Interviewer: A methionine sits among tyrosines and aliphatic side chains on our target, acyl-coenzyme A thioesterase 13 from Tylenchomorpha.

The target sequence is MSTNKYLNTIKDLYKVYAISKNFQRCAEKCRVVEVEEGRVKVEMEVEEKHTNPFGTLHGGMTATLVDIVTTTALMATPQGKAGVTVDLTVSYLAPARIGETILIDAWVTKLGRTLSYTSADVYRKVDNTKIATALHTKAFPIMKN

The starting 71-residue minibinder is SGLFNILFYIFELMQQVKQGKGGSSKDYKKLVKKIEKKIDAFKEDDDENIDKMKKILRKMLKRLEEDVENN

In silico complex, binder last:
């Protein structure tokens, strides 16, 4: 029935990120748009602090947002764990500029006990141009002690 | 770091309760009380957002408690 059991919890998670002093604060301007089991969609307006010297969204910022959003998609599953990154691959397809809103759509592609695979697509909201696509593999180390 | 550890722990417990596996309702209620005390005791003088973060965590913890009650 309802897939909204993760929505309020994920929204609260992003509220904590927004007031954090650690690296998760990079997501401070993200607004949660949609949450389903294993899927999180957020949007963010590109501001000067998110850009390279040429006024376009920094590739490192895109990678950071993908890392955060795919991880929250993974946390929105029965396992509910963030895991640790094994691989993060981002392909950059088009620019996004100051004042443009990007949409980050992330989902779990395979949920395993030890390894989980996630994906993301990033769009320029105004024209739906795909600006990046990504794969993010996370591990859940087994602690026997 | 301390409040983030609590955040991720609350999140993990919420998923366990939603799956209906793990400990008893009594065990989860005990954990909720312990977590609440840890949130209340946490202090960081140089972070103006600490009280706001605690409020969010208490709200998350309340949801967990309600889920435990309704199992």
């Amino acid at each position: 029935m309802s897939t909204n059991k993760y929505l309020n919890t994920i929204k609260d998670l992003y509220k904590v990120y927004a007031i954090s002093k650690n690296f998760q604060r990079c997501a401070e301007k993200c607004r949660v748009v949609e949450v389903e089991e294993g899927r999180v969609k957020v949007e963010m307006e590109v501001e000067e602090k998110h850009t390279n010297p040429f006024g376009t969204l920094h590739g490192g910022m895109t990678a950071t947002l993908v890392d955060i959003v795919t991880t929250t998609a993974l946390m929105a599953t029965p396992q509910g764990k963030a895991g640790v990154t094994v691989d993060l691959t981002v392909s950059y397809l088009a620019p996004a500029r100051i004042g443009e809103t990007i949409l980050i759509d992330a989902w779990v592609t395979k949920l395993g006990r030890t390894l989980s695979y996630t994906s993301a697509d990033v769009y320029r909201k105004v024209d739906n141009t795909k600006i990046a696509t990504a794969l993010h593999t996370k591990a859940f180390p087994i602690m026997k002690n | 770091s301390g409040l983030f550890n609590i955040l991720f722990y609350i999140f993990e417990l919420m998923q366990q309760v939603k799956q209906g596996k793990g400990g008893s309702s009594k065990d989860y209620k005990k954990l909720v009380k312990k977590i609440e005390k840890k949130i209340d005791a946490f202090k960081e003088d140089d972070d103006e957002n600490i009280d706001k973060m605690k409020k969010i965590l208490r709200k998350m913890l309340k949801r967990l408690e309600e889920d435990v009650e309704n199992n």

How do they meet?

Designer: That methionine is M75. The binder's first helix lays F4, L7, F8 and F11 across a patch formed by it and the target's L13, V16 and Y17, while the third helix covers target D12 to I19. All structures and binding verdicts here come from computation, not measurement.

Interviewer: For the first round, is the binder substitution F11H worth synthesizing for tighter binding?

Designer: Likely so: predicted binding improves, making this the running best. Phenylalanine rests against target T9, I10 and M75. Histidine keeps M75, reaches G80 and hydrogen-bonds to the M75 backbone, suggesting that a polar ring suits this spot.

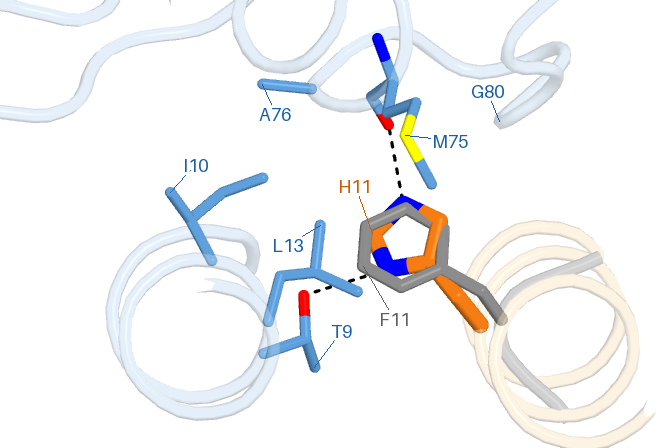
F11H near target T9, I10, M75 and G80, with the old side chain gray, the new one orange and target residues blue. These views use one predicted model apiece and draw its polar contacts as dashes; the text goes by what most predictions agree on, which may be fewer bonds.

Interviewer: Is M53L, in the third helix, a favourable change?

Designer: It is predicted to be neutral, so methionine stays. Leucine keeps target V16 and adds I19, but the two hydrophobic side chains apparently serve equally well.

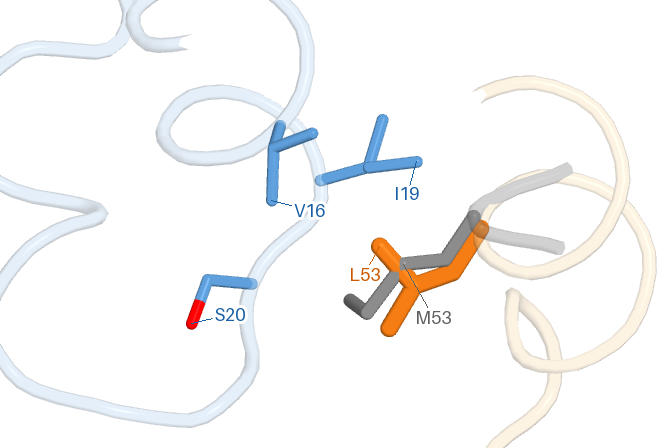
M53L beside target V16, I19 and S20.

Interviewer: Is binding gained or reduced with E12H and N49H together?

Designer: Reduced, in the prediction, and both are dropped. In the first helix, H12 still touches target K81 and adds a hydrogen bond to the Q79 backbone. In the third, H49 keeps its bond to the target's I19 backbone and meets K21, which binder D47 loses. Removing an acid near a lysine may hurt, but neither substitution is isolated.

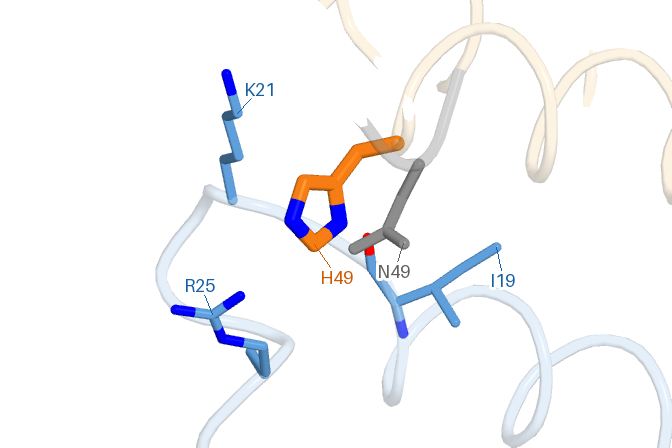
N49H beside target I19, K21 and R25.

Interviewer: Is I56Q a gain or a loss?

Designer: Seemingly a wash in the model, so isoleucine remains. Both side chains lie against target K15 and V16 from the third helix. Glutamine adds a hydrogen bond to target D12, which may only repay the cost of shedding water.

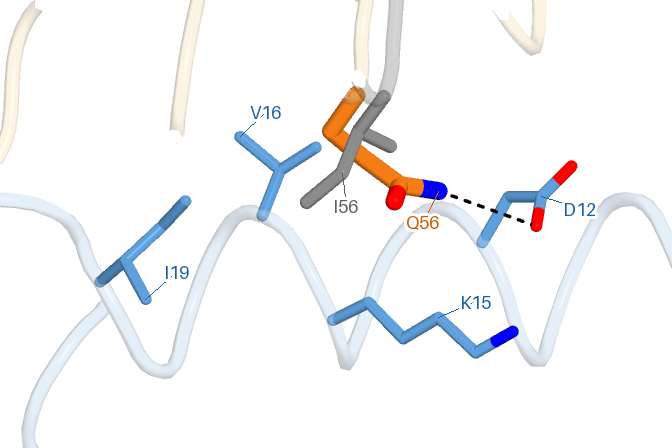
I56Q beside target D12, K15 and V16.

Interviewer: Does Q19N retain less affinity than the running best?

Designer: No, it is predicted to hold more, and it carries forward. At the end of the first helix, the shorter amide stays against target P78 but trades a hydrogen bond to that backbone for one to target K5, perhaps a better match for its reach. Binder M53 also picks up target I19.

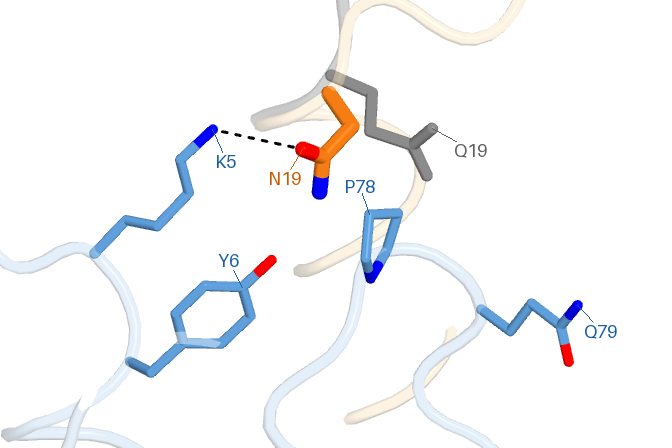
Q19N beside target K5, Y6 and P78.

Interviewer: Does M14N outperform the running best?

Designer: No, computed binding is on par, and methionine stays. This first-helix position loses target T9, while binder H11 gains a hydrogen bond to it and binder F8 loses target A82. Those shifts may cancel.

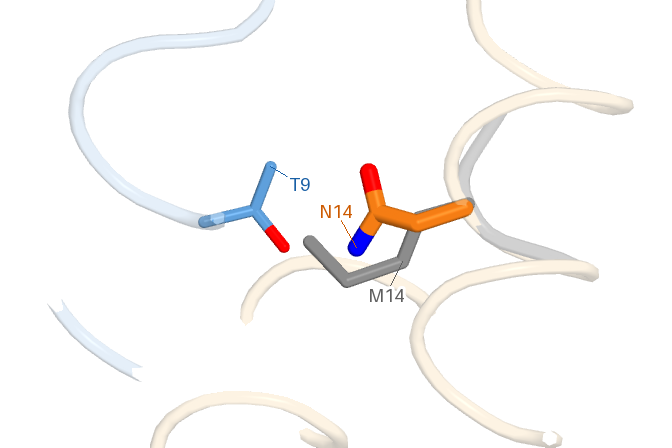
M14N beside target T9.

Interviewer: Is Q15R worth making?

Designer: No, it is expected to bind far worse and is discarded. Glutamine fits against target Y6, P78 and G80 from the first helix. The arginine variant cannot be placed reliably, so excess length or charge is only a guess at the cause.

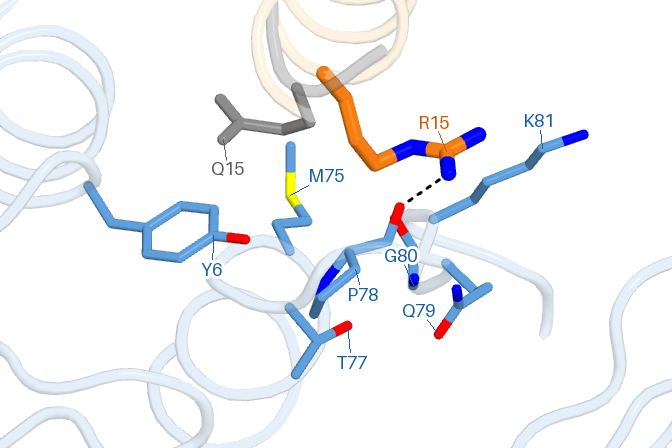
Q15R beside target Y6, P78 and G80.

Interviewer: Is pairing F8Y with Q15M favourable?

Designer: Yes, strongly so in the prediction, and both join the running best. Y8 keeps the ring's contacts with target Y17, M75 and A82, adds L13 and hydrogen-bonds to Y17. M15 keeps target Y6 and G80 and exchanges P78 for T9. Binder H11 gains a hydrogen bond to target T9, while binder K18 loses its bond to the target's K5 backbone. Both the hydroxyl and the nonpolar chain could help, but the credit cannot be divided.

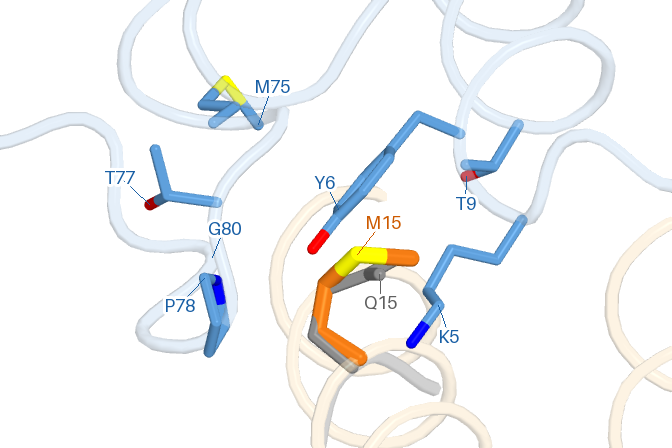
Q15M beside target Y6, T9, P78 and G80.

Interviewer: Is binding gained or reduced with F4M?

Designer: Neither, as modelled, so phenylalanine remains. Methionine holds target V16 and Y17 but gives up S20, N22 and Q24, and binder Y8 loses target A82. The retained hydrophobic contacts may be the ones that matter.

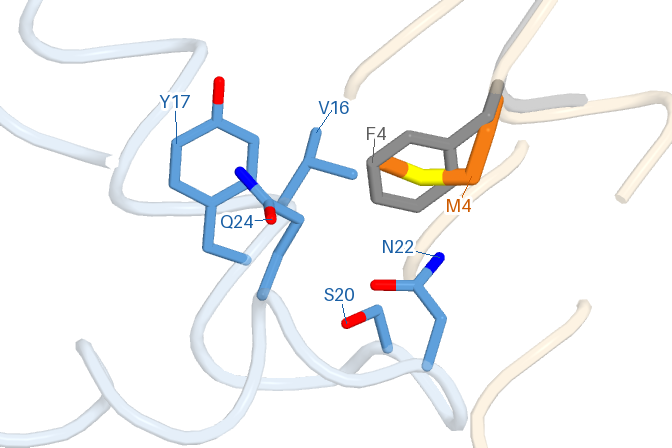
F4M beside target V16, Y17, S20, N22 and Q24.

Interviewer: Would you call M14L a gain or a loss?

Designer: Neither, by the prediction, and it is set aside. Leucine only grazes target T9, which methionine rests against. As with asparagine, weakening that contact seems to cost little.

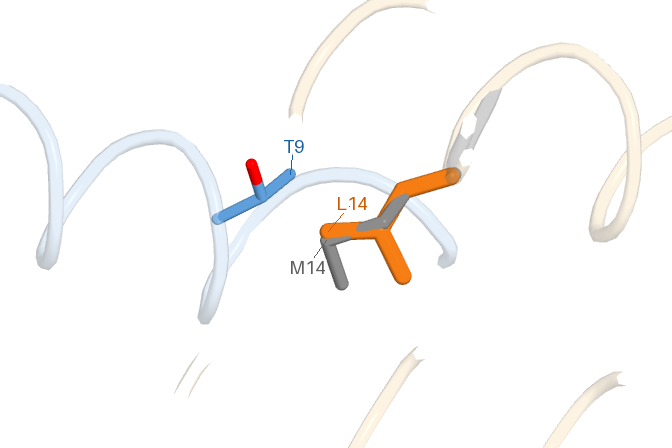
M14L beside target T9.

Interviewer: Does a binder with K21M and K38E retain less affinity?

Designer: Yes, far less is predicted, and neither is kept. The binder's K21, in a loop, just brushes target P78, and its K38, in the second helix, has no lasting target contact. The variant has no dependable placement, so contacts do not explain this round.

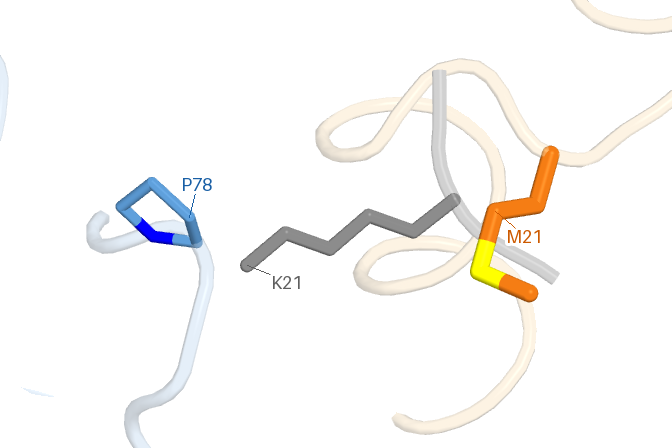
Binder K21M beside target P78.

Interviewer: Does K38E alone outperform the running best?

Designer: No, it underperforms by a wide computed margin, so lysine stays. This substitution is enough for a large loss, leaving the effect of K21M unknown. Again the binder cannot be placed with confidence. Reversing the charge might disturb its own helices, but the contacts offer no explanation.

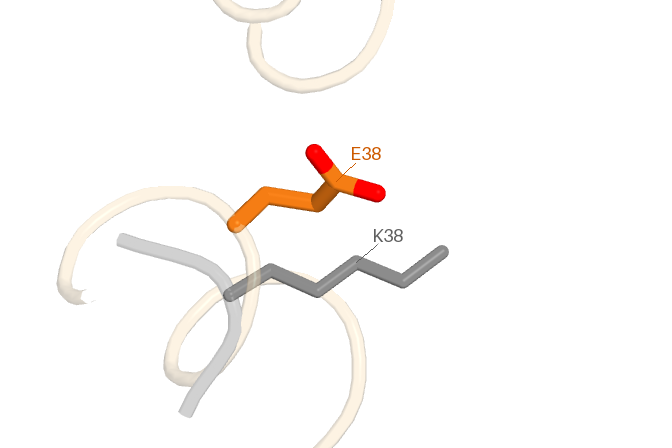
K38E laid onto the earlier design's pose, with no target residue close enough to draw.

Interviewer: Is E12M worth synthesizing for tighter binding?

Designer: Probably not; predicted binding is about unchanged, and glutamate remains. Either side chain lies against target K81. The acid therefore seems dispensable, which weakens lost charge as an explanation for the earlier histidine pair.

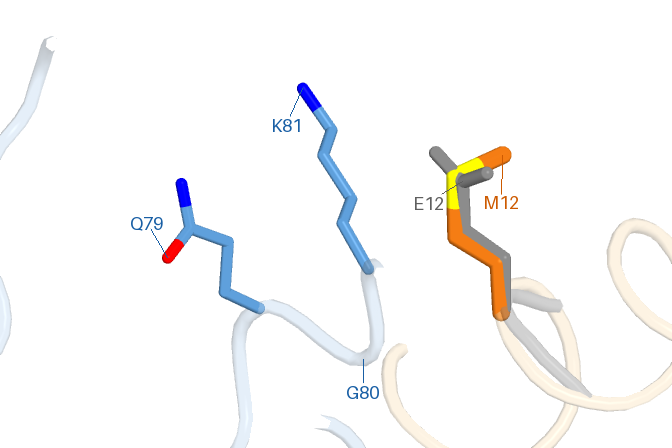
E12M beside target Q79, G80 and K81.

Interviewer: Is H11R a favourable substitution?

Designer: No, it is predicted to be highly unfavourable, so histidine stays. Its ring hydrogen-bonds to both target T9 and the M75 backbone, whereas arginine yields no trustworthy arrangement. A site that accepts phenylalanine and prefers histidine may not accommodate a long, charged chain.

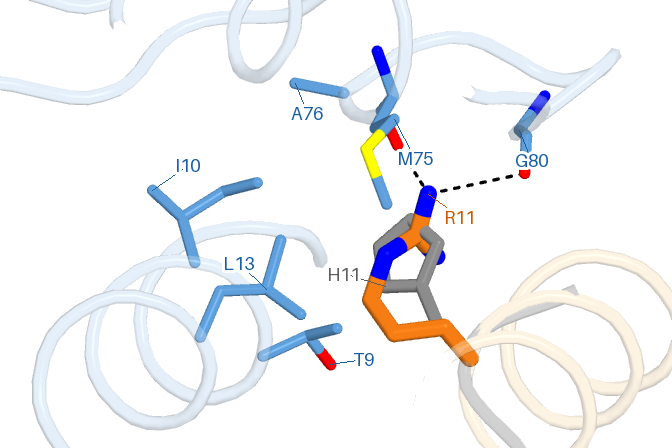
H11R beside target T9, M75 and G80.

Interviewer: Is binding gained or reduced with D47Y?

Designer: Neither, in the model, and aspartate is kept. Both residues touch target K21 from a binder loop. Binder E44 gains a salt bridge to that lysine, possibly making up for the removed acid.

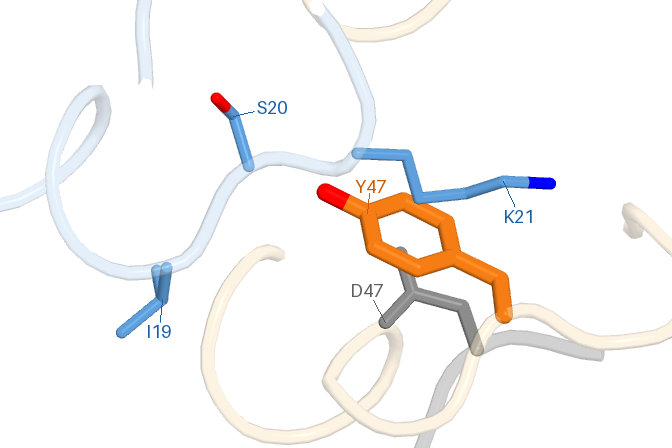
D47Y beside target I19, S20 and K21.

Interviewer: Is L7F a gain or a loss?

Designer: A large predicted loss, so leucine remains. Phenylalanine keeps target L13 and V16 and adds D12, but neighbouring binder Y8 loses target L13 and Y17, including its hydrogen bond. The bulkier ring seems to push that tyrosine out of position.

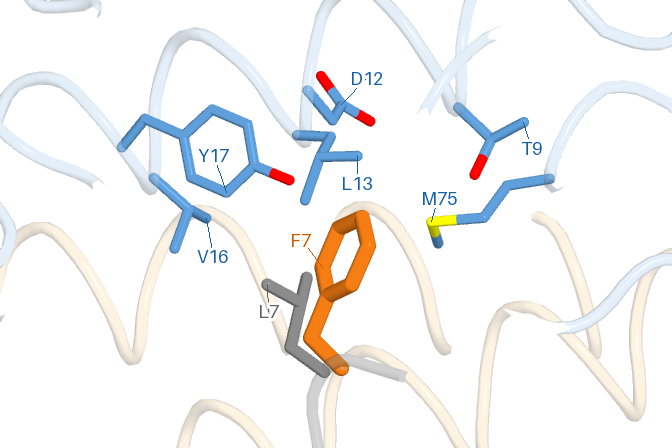
L7F beside target D12, L13, V16 and Y17.

Interviewer: Which design comes out best overall?

Designer: The one carrying F8Y, H in place of F at position 11, Q15M and Q19N. It is predicted to bind far better than the start, with a confidently modelled interface.

Its sequence is SGLFNILYYIHELMMQVKNGKGGSSKDYKKLVKKIEKKIDAFKEDDDENIDKMKKILRKMLKRLEEDVENN

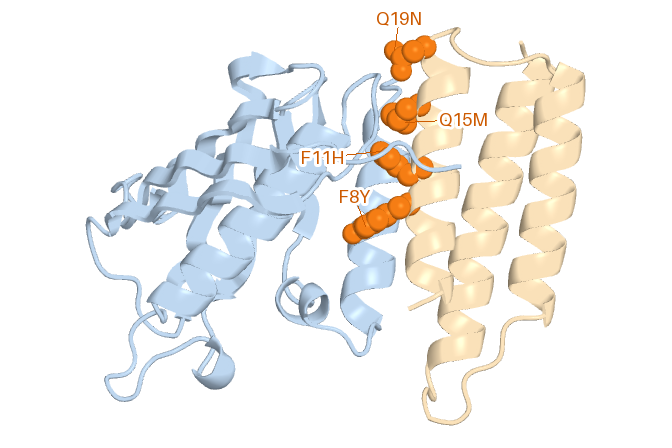
The whole final complex, with the target pale blue, the binder pale orange and side chains that differ from the start as orange spheres.

Interviewer: What does this target want from a binder?

Designer: The predictions favour a first helix that combines hydrophobic packing with well-placed hydrogen bonds. That means phenylalanine or methionine at position 4 against target V16 and Y17, leucine at 7 against L13 and V16, histidine at 11 between T9 and the M75 backbone, and asparagine at 19 reaching K5. Tyrosine at 8 and methionine at 15 are favoured as a pair, facing target Y17 and Y6 respectively.

In the third helix, positions 53 and 56 cover the area around target V16 and tolerate leucine and glutamine respectively, while R63 forms a salt bridge with target D12. Binder positions 12, 14 and 47 also allow some variety, without predicted benefit.

The predictions disfavour arginine at 11 or 15, phenylalanine at 7, glutamate at 38, and histidines at 12 and 49 together. They appear to reward side chains that fit without displacing their neighbours, and an extra contact alone is often not enough.